# Building an interface on a mixed greasy and charged surface: a worked example

The target is 2-amino-4-hydroxy-6-hydroxymethyldihydropteridine pyrophosphokinase, an enzyme of folate biosynthesis, here from Bacteroidota. The binder is a 64-residue helical miniprotein. All structures and outcomes below are computed, not measured, so every statement about binding is a prediction drawn from models.

The site poses a mixed problem. Greasy side chains (I4, V31, V37, W64) lie beside positive ones (R35, R38), and nearby backbone groups can still accept or donate hydrogen bonds. A binder must cover the first, balance the second and satisfy the third.

Target sequence: MSEIKSIWLLTGSNLGDRQACLERAARDIQVTIGRLVRASALYETEAWGVENQPDYYNQALEIWTALPPTEVLARLHEIEHNLGRVRQTRWGSRVIDIDLLFYAGEIVDTPELQVPHPRIQKRNFVLVPMAEIAPDLIHPIFKKTIKTLLEESDDPCKVRKARVPVFPGSDG

Starting binder sequence: MEYPNEKERKLAQKMLKLVKEGYSPEEAREKVKEYAEKNPEFRKLKNYEGLMESIFKFIKRQLQ

In silico complex, binder last:
Amino acid sequence: MSEIKSIWLLTGSNLGDRQACLERAARDIQVTIGRLVRASALYETEAWGVENQPDYYNQALEIWTALPPTEVLARLHEIEHNLGRVRQTRWGSRVIDIDLLFYAGEIVDTPELQVPHPRIQKRNFVLVPMAEIAPDLIHPIFKKTIKTLLEESDDPCKVRKARVPVFPGSDG
Amino acid sequence: MEYPNEKERKLAQKMLKLVKEGYSPEEAREKVKEYAEKNPEFRKLKNYEGLMESIFKFIKRQLQ
Repeated sequence: MSEIKSIWLLTGSNLGDRQACLERAARDIQVTIGRLVRASALYETEAWGVENQPDYYNQALEIWTALPPTEVLARLHEIEHNLGRVRQTRWGSRVIDIDLLFYAGEIVDTPELQVPHPRIQKRNFVLVPMAEIAPDLIHPIFKKTIKTLLEESDDPCKVRKARVPVFPGSDG
Repeated sequence: MEYPNEKERKLAQKMLKLVKEGYSPEEAREKVKEYAEKNPEFRKLKNYEGLMESIFKFIKRQLQ
């Protein structure tokens, strides 16, 4: 166990009560991965011309963790599995996706783990919520801030805030 | 703006360090509470008591 680090996650849901699923994912992340520090608003993808794309809500999260990257990934998969089983029992559909976008400034590229997550620079549904909470975070491969990557993006997908900002916290 | 709540991270890091030095998580929590109470830098944190408990639970779980 070394140092407490910032990591950034993207959560996404395209079926059922999408907001409730993202809120549950954020709670499970806080129990098993680390402390939630900041959350973006929920964002909805406007899928003009994108073939058969489901309507996603996405949210970016900043988490503090002392877990190594491989353990973070394993626990993220466990959360997805547990939440997916609940939705799969109902209708057999995928309920939640949780991606590890950045692990501090580290670069890991193995068959099991890729951080930064590939194709971040090409996807507005990642860049827009990330630019809300971490515009100045530097992508360690491209050496550009999230804000700059968003400005340079040629992704035709439009992403907009779904509602008022959601502030994950205790429901206490 | 890279790391919001750097004060909270400092407290969590201090607690983790004390545990690595051999204190129990409960002892480390009490030492961090004393440290934060004596240091004006940390007096303005929102939900201070709830935050300290959240940090404690976070650290305990990270040790498992």

The starting binder used two helices. From helix 1, P4 packed on the target's V37, E8 formed a salt bridge with R35, R9 and Q13 hydrogen-bonded to the backbone of I4, and L16 packed on I4. From helix 4, S54 hydrogen-bonded to R35, F58 covered I4, G34 and W64, R61 reached V31, and Q62 hydrogen-bonded around I33, T65, A66 and L67.

## 1. Positions 3, 13 and 16

The replacements were Y to L at position 3, Q to T at position 13 and L to S at position 16. The outcome of this set was a predicted loss of binding to the target, so the starting design remained the running best. All three positions lie on helix 1. Q13 had hydrogen-bonded to the backbone of I4 and L16 had packed on I4, while Y3 touched nothing on the target. The variant gave no reliable placement. Probably the small, polar S16 could not replace leucine's greasy contact.

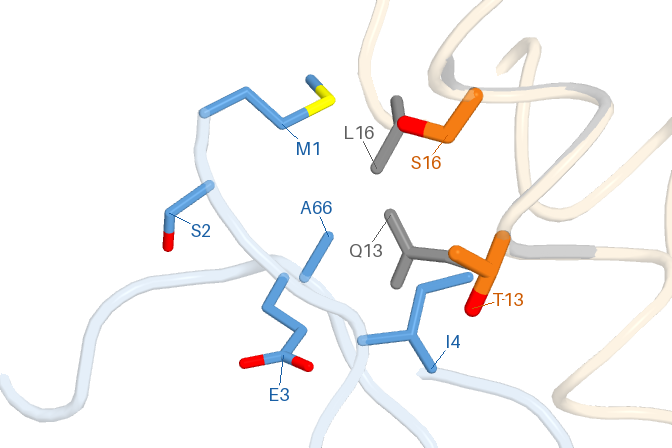
Q to T at position 13 and L to S at position 16, laid onto the earlier pose near target residues M1, S2, E3, I4 and A66; old side chains are gray, new ones orange and target residues blue. Throughout, dashed lines are the polar contacts of just the one model drawn; the discussion ignores those that don't recur across predictions.

## 2. Positions 2, 9, 16 and 20

This variant combined E to S at position 2, R to M at position 9, L to F at position 16 and K to E at position 20. For it, the predicted strength of binding shrank, and nothing was carried forward. R9 had hydrogen-bonded to the backbone of I4 and packed on W64; L16 had packed on I4; K20 had only grazed S2. None of these contacts could be read with confidence afterwards. One likely factor is that methionine, uncharged and without a hydrogen-bonding group to offer, could not do R9's polar work.

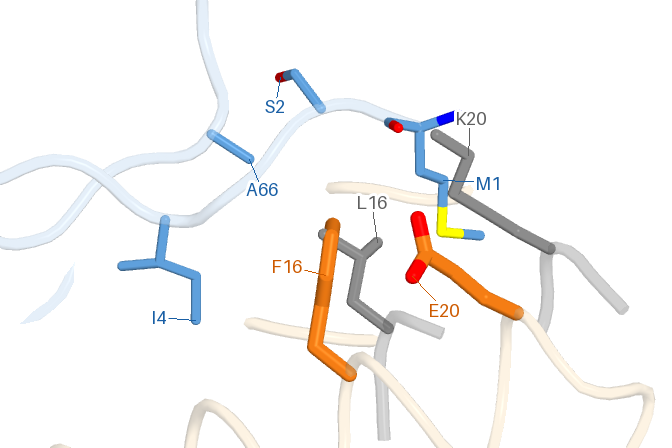
L to F at position 16 and K to E at position 20, near target residues M1, S2, I4 and A66.

## 3. Positions 2, 4, 16 and 63

Here E became A at position 2, P became L at position 4, L became F at position 16 and L became R at position 63. Our model suggested that this set hinders recognition of the target, and the running best stood. P4 had packed on V37 and L16 on I4; E2 and L63 had no steady target contact. The new pose was unreliable. Phenylalanine is greasy like leucine but bulkier, so a poor fit at position 16 is possible, though the set does not isolate it.

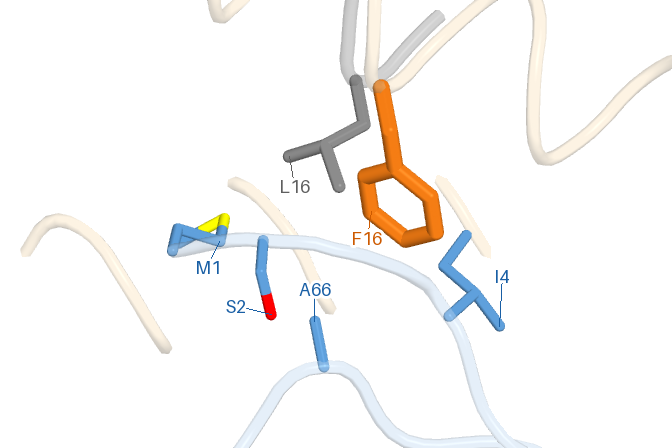
L to F at position 16, laid onto the earlier pose near target residues M1, S2, I4 and A66.

## 4. Positions 9, 17 and 20

The replacements were R to K at position 9, K to N at position 17 and K to Q at position 20, all on helix 1. Against the target, this variant was predicted to perform better than the running best, and all three were carried forward. K9 gave up the modelled hydrogen bond to the backbone of I4 but packed on both I4 and W64. Q20 lightly touched M1 and S2, N17 remained free of the target, and P4 gained contact with R35. Lysine kept the positive charge at position 9, and its long carbon chain probably suited the greasy pair beneath it.

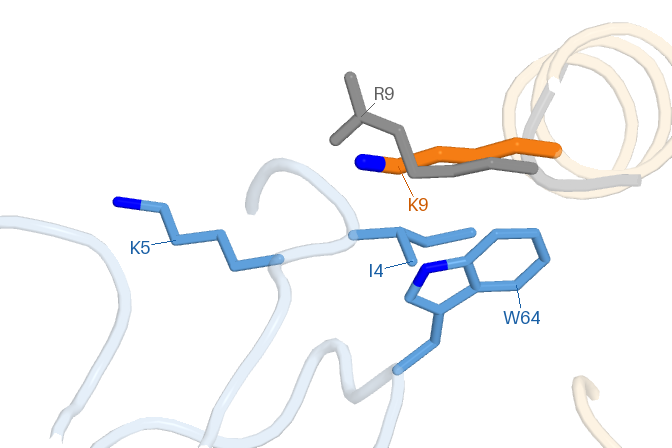
R to K at position 9, near target residues I4, K5 and W64.

## 5. Positions 2, 9 and 63

This variant carried E to P at position 2, K to E at position 9 and L to E at position 63. Following these changes, the binder was predicted to bind the target far more weakly, and it was set aside. K9 had packed on I4 and W64, whereas E2 and L63 had not touched the target. No dependable pose emerged. Glutamate reverses the charge at position 9 and has a shorter chain, which may have cost some of lysine's cover.

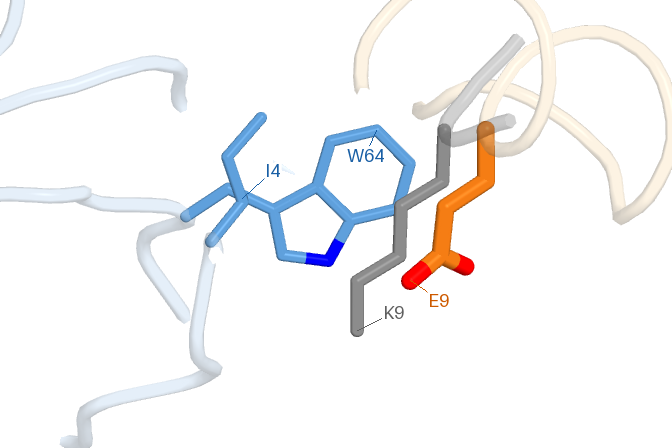
K to E at position 9, laid onto the earlier pose near target residues I4 and W64.

## 6. Positions 5, 12 and 16

It was N to S at position 5, A to R at position 12 and L to V at position 16 that were being evaluated, and the resulting binder was predicted to be far looser than the running best, which was kept. N5 had brushed W64, A12 had brushed I4, and L16 had packed on S2 and I4. The model could not place the variant confidently. A large, charged arginine replacing a small alanine beside I4 is a plausible source of trouble; valine's smaller greasy surface is another.

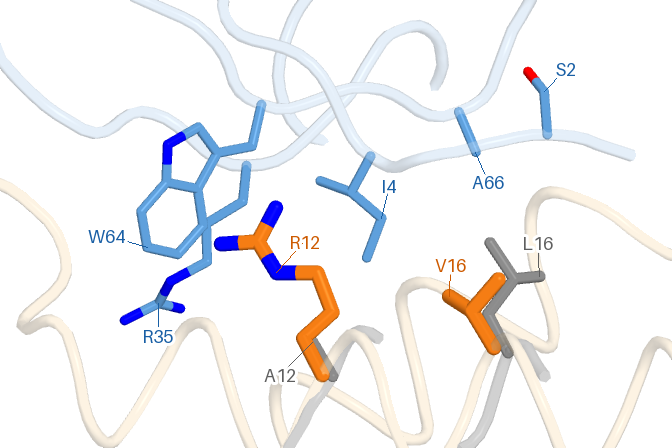
A to R at position 12 and L to V at position 16, laid onto the earlier pose near target residues S2, I4, R35, W64 and A66.

## 7. Positions 5, 38, 46 and 55

The replacements were N to E at position 5, K to E at position 38, K to P at position 46 and I to L at position 55. The outcome was a predicted gain in binding to the target, and all four were carried forward. E5 formed a salt bridge with R38 and packed on W64, where N5 had only grazed the tryptophan. On helix 4, L55 now packed on R35. Positions 38 and 46 stayed clear of the target, and P4 lost its contacts. The new pairing of opposite charges at position 5 probably helped.

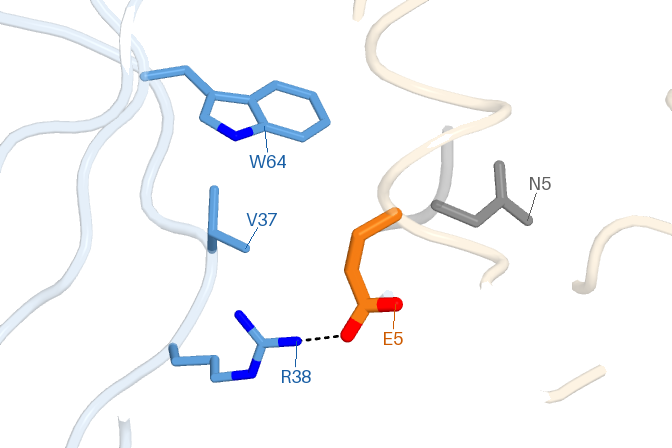
N to E at position 5, near target residues V37, R38 and W64.

## 8. Positions 21, 25 and 29

This variant combined E to K at position 21, P to L at position 25 and R to Y at position 29. For it, the predicted strength of binding persisted, and the running best was retained. Position 21 is on helix 1 and the other two are on helix 2. None had a steady target contact before or after, which fits the unchanged prediction.

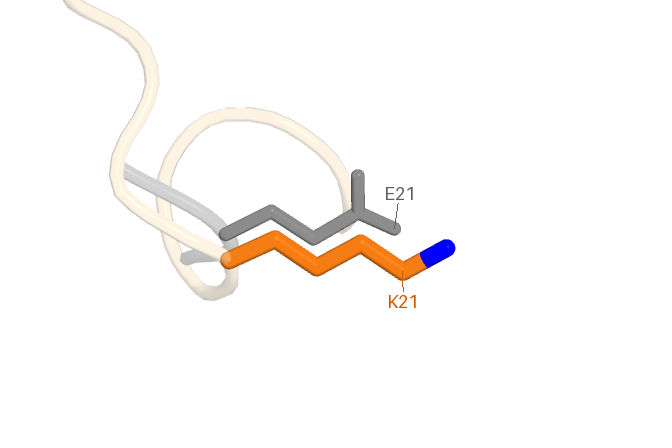
E to K at position 21, with no target residue close enough to be drawn.

## 9. Positions 3, 33 and 43

Here Y became K at position 3, K became E at position 33 and R became K at position 43. Our model suggested that this set enhances recognition of the target, and all three were carried forward. None of the positions touched the target in either model. Elsewhere, E8 lost its salt bridge with R35, and E5 came close to the target's E62, a like charge. Neither shift would be expected to help, so the contacts leave the gain unexplained.

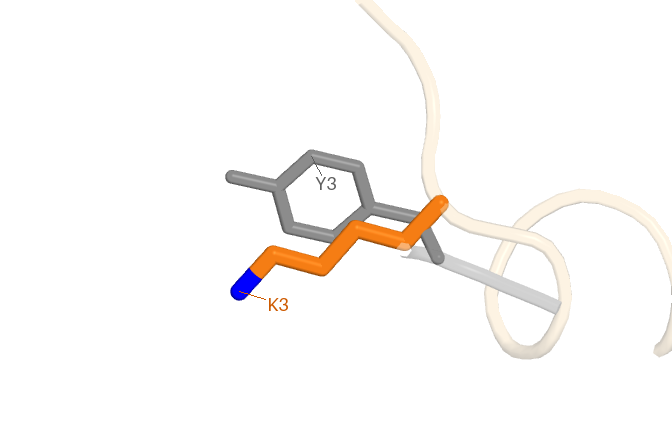
Y to K at position 3, with no target residue close enough to be drawn.

## 10. Positions 9, 55, 59 and 62

The replacements were K to M at position 9, L to A at position 55, I to F at position 59 and Q to L at position 62. Against the target, this variant was predicted to perform far worse than the running best, and it was dropped. K9 had packed on I4 and W64, L55 on R35, and I59 had skimmed I4. Q62 had hydrogen-bonded to T65 and to the backbone of I33 and A66. No trustworthy pose followed. Leucine cannot make side-chain hydrogen bonds, a likely cost at position 62.

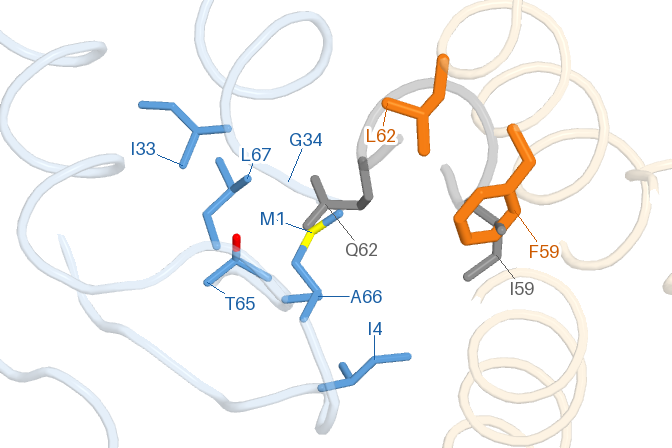
I to F at position 59 and Q to L at position 62, laid onto the earlier pose near target residues M1, I4, I33, G34, T65, A66 and L67.

## 11. Positions 19 and 21

This variant carried V to A at position 19 and E to K at position 21. Following these changes, the binder was predicted to bind the target as strongly as before, and the running best was left unaltered. Both positions lie on helix 1, away from the target, and neither gained a contact. Even the reversal of charge at position 21 had no target partner to disturb.

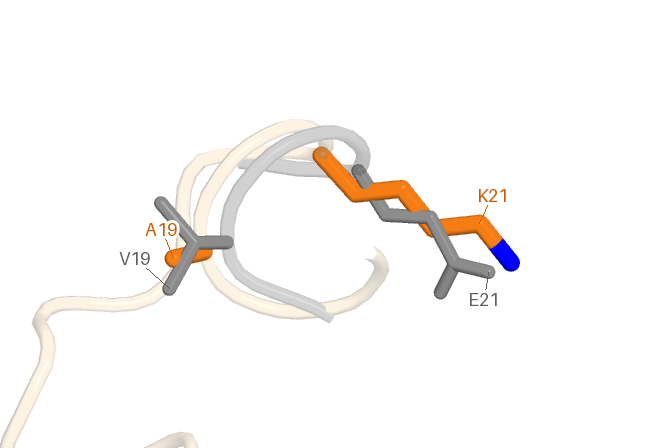
V to A at position 19 and E to K at position 21, with no target residue close enough to be drawn.

## 12. Positions 9, 58 and 61

It was K to R at position 9, F to W at position 58 and R to K at position 61 that were being evaluated, and the resulting binder was predicted to be far looser than the running best, which was kept. F58 had packed on I4, G34, R35, W64 and T65, K9 on I4 and W64, and R61 on V31. The new pose was not reliable. Tryptophan is aromatic like phenylalanine but larger, so crowding at this well-packed position is a reasonable suspicion.

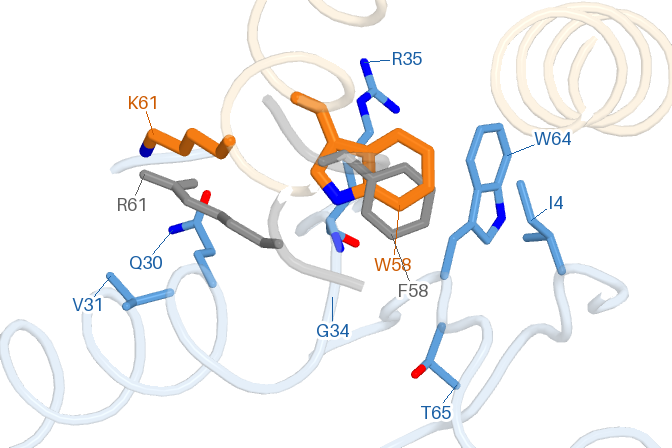
F to W at position 58 and R to K at position 61, near target residues I4, Q30, V31, G34, R35, W64 and T65.

## 13. Positions 9, 20 and 47

The replacements were K to R at position 9, Q to K at position 20 and N to S at position 47. The outcome was a large predicted loss of binding to the target, and none was adopted. This time the pose was readable. R9 kept W64 but lost I4, while K20 gained a hydrogen bond to the backbone of M1. E8 regained its salt bridge with R35, and E5 moved away from the target's E62. The lost greasy contact with I4 may have contributed, but the other changes look favorable, so the size of the loss is not fully explained.

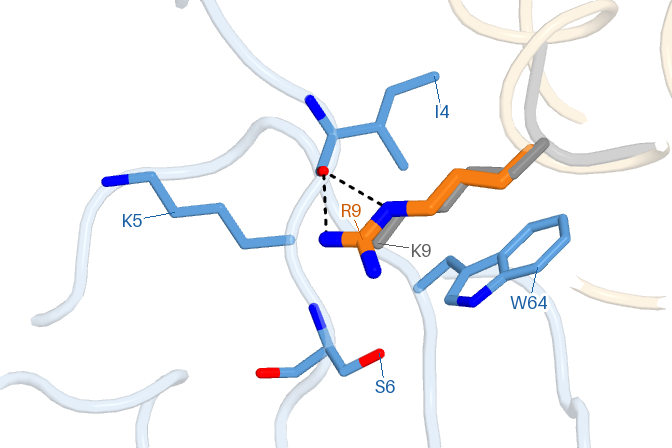
K to R at position 9, near target residues I4, K5, S6 and W64.

## 14. Positions 2 and 19

This variant combined E to S at position 2 with V to A at position 19. For it, the predicted strength of binding grew, and both replacements were carried forward. Position 2 is in the loop before helix 1, and position 19 is on that helix. Neither touched the target before or after, so the contacts offer no reason for the gain.

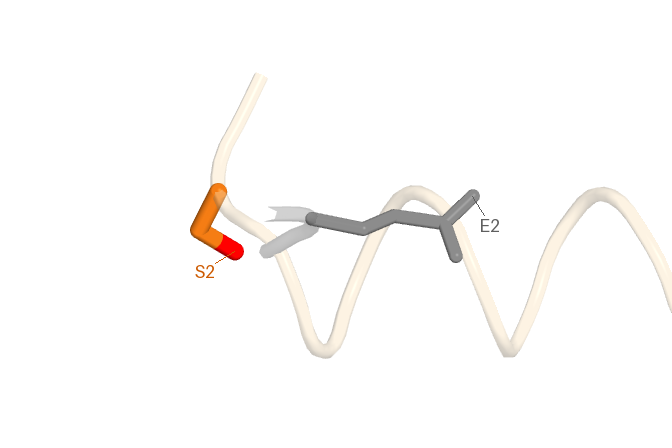
E to S at position 2, with the old binder laid onto the new pose and no target residue close enough to be drawn.

## 15. Positions 5, 20 and 54

Here E became T at position 5, Q became N at position 20 and S became Y at position 54. Our model suggested that this set severely hinders recognition of the target, and the running best stood. E5 had formed a salt bridge with R38 and packed on V37 and W64, Q20 had hydrogen-bonded to S2, and S54 to R35. No confident placement remained. Threonine has no charge to pair with R38, a probable part of the loss; the much larger Y54 may be another.

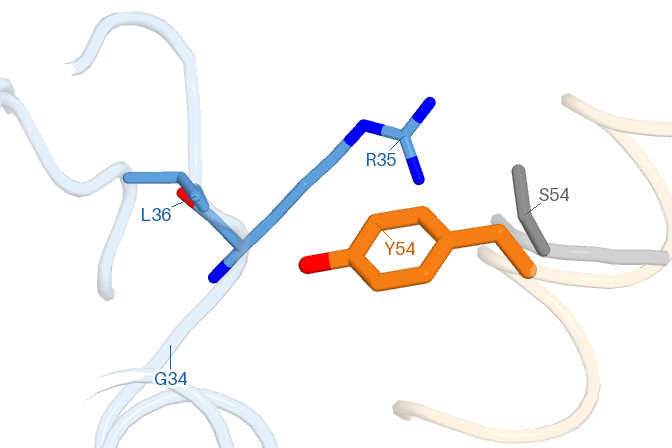
S to Y at position 54, laid onto the earlier pose near target residues G34, R35 and L36.

## 16. Positions 5, 8, 51 and 55

The replacements were E to K at position 5, E to T at position 8, L to E at position 51 and L to A at position 55. Against the target, this variant was predicted to perform far worse than the running best, and it was rejected. K5 still packed on V37 and W64 and exchanged the R38 salt bridge for one with the target's E62. E51 gained a salt bridge with R35, but T8 lost one, A55 lost its packing there, and S54 lost its hydrogen bond to the same arginine. The new charge pairs apparently did not repay what was lost around R35 and R38.

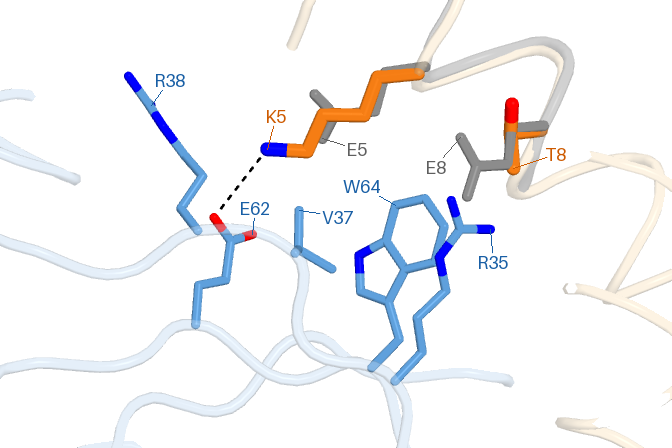
E to K at position 5 and E to T at position 8, near target residues R35, V37, R38, E62 and W64.

## 17. Positions 4, 25 and 29

This variant carried P to A at position 4, P to L at position 25 and R to Y at position 29. Following these changes, the binder was predicted to bind the target more strongly, and all three were carried forward. None of the positions touched the target before or after. Elsewhere, Q20 gained a hydrogen bond to the backbone of S2, and E5 was no longer crowded by the target's E62, while F58 lost contact with T65. The first two shifts may have helped, but how these distant replacements caused them is unclear.

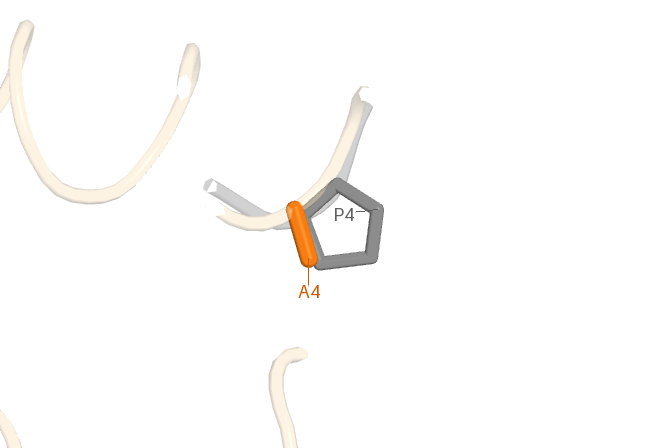
P to A at position 4, with no target residue close enough to be drawn.

## The final design and its lessons

The last variant was the overall best, predicted to bind far better than the starting design.

Final binder sequence: MSKAEEKEKKLAQKMLNLAQEGYSLEEAYEKVEEYAEENPEFKKLPNYEGLMESLFKFIKRQLQ

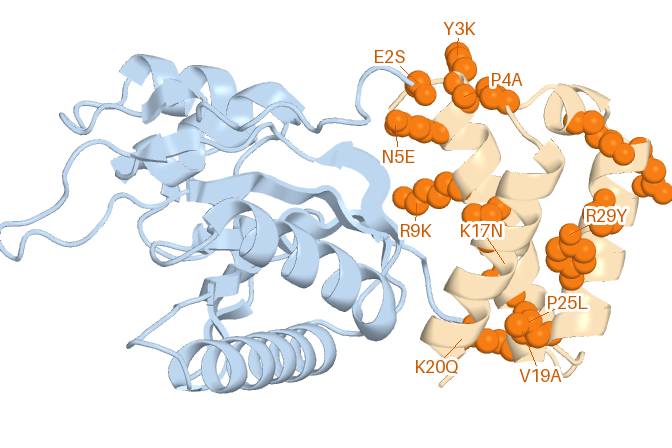
The whole final complex, with the target pale blue, the binder pale orange and the side chains that differ from the start shown as orange spheres.

The predictions favor a two-helix grip. On helix 1, position 5 wants a negative charge facing the target's R38; serine, threonine and lysine all appeared in losing sets. Position 9 favors lysine, lying over I4 and W64, above arginine, methionine or glutamate. Position 13 favors glutamine, which reaches the backbone of S2 and I4. Position 16 favors leucine: serine, valine and phenylalanine all accompanied losses. Glutamine at position 20 suits S2.

On helix 4, S54 and L55 engage R35, F58 covers the greasy center around I4 and W64, R61 packs on V31, and Q62 supplies hydrogen bonds to T65 and the backbone of I33 and A66. Every replacement tried at these positions after L55 was in place came within a losing set.

What to avoid, then, is losing negative charge near R38, trading away the polar reach of Q62, or changing the size of well-packed greasy side chains. Positions 19, 21, 25 and 29, away from the target, tolerated change. Because replacements were always tested in groups, these remain leanings, not proven effects of single residues.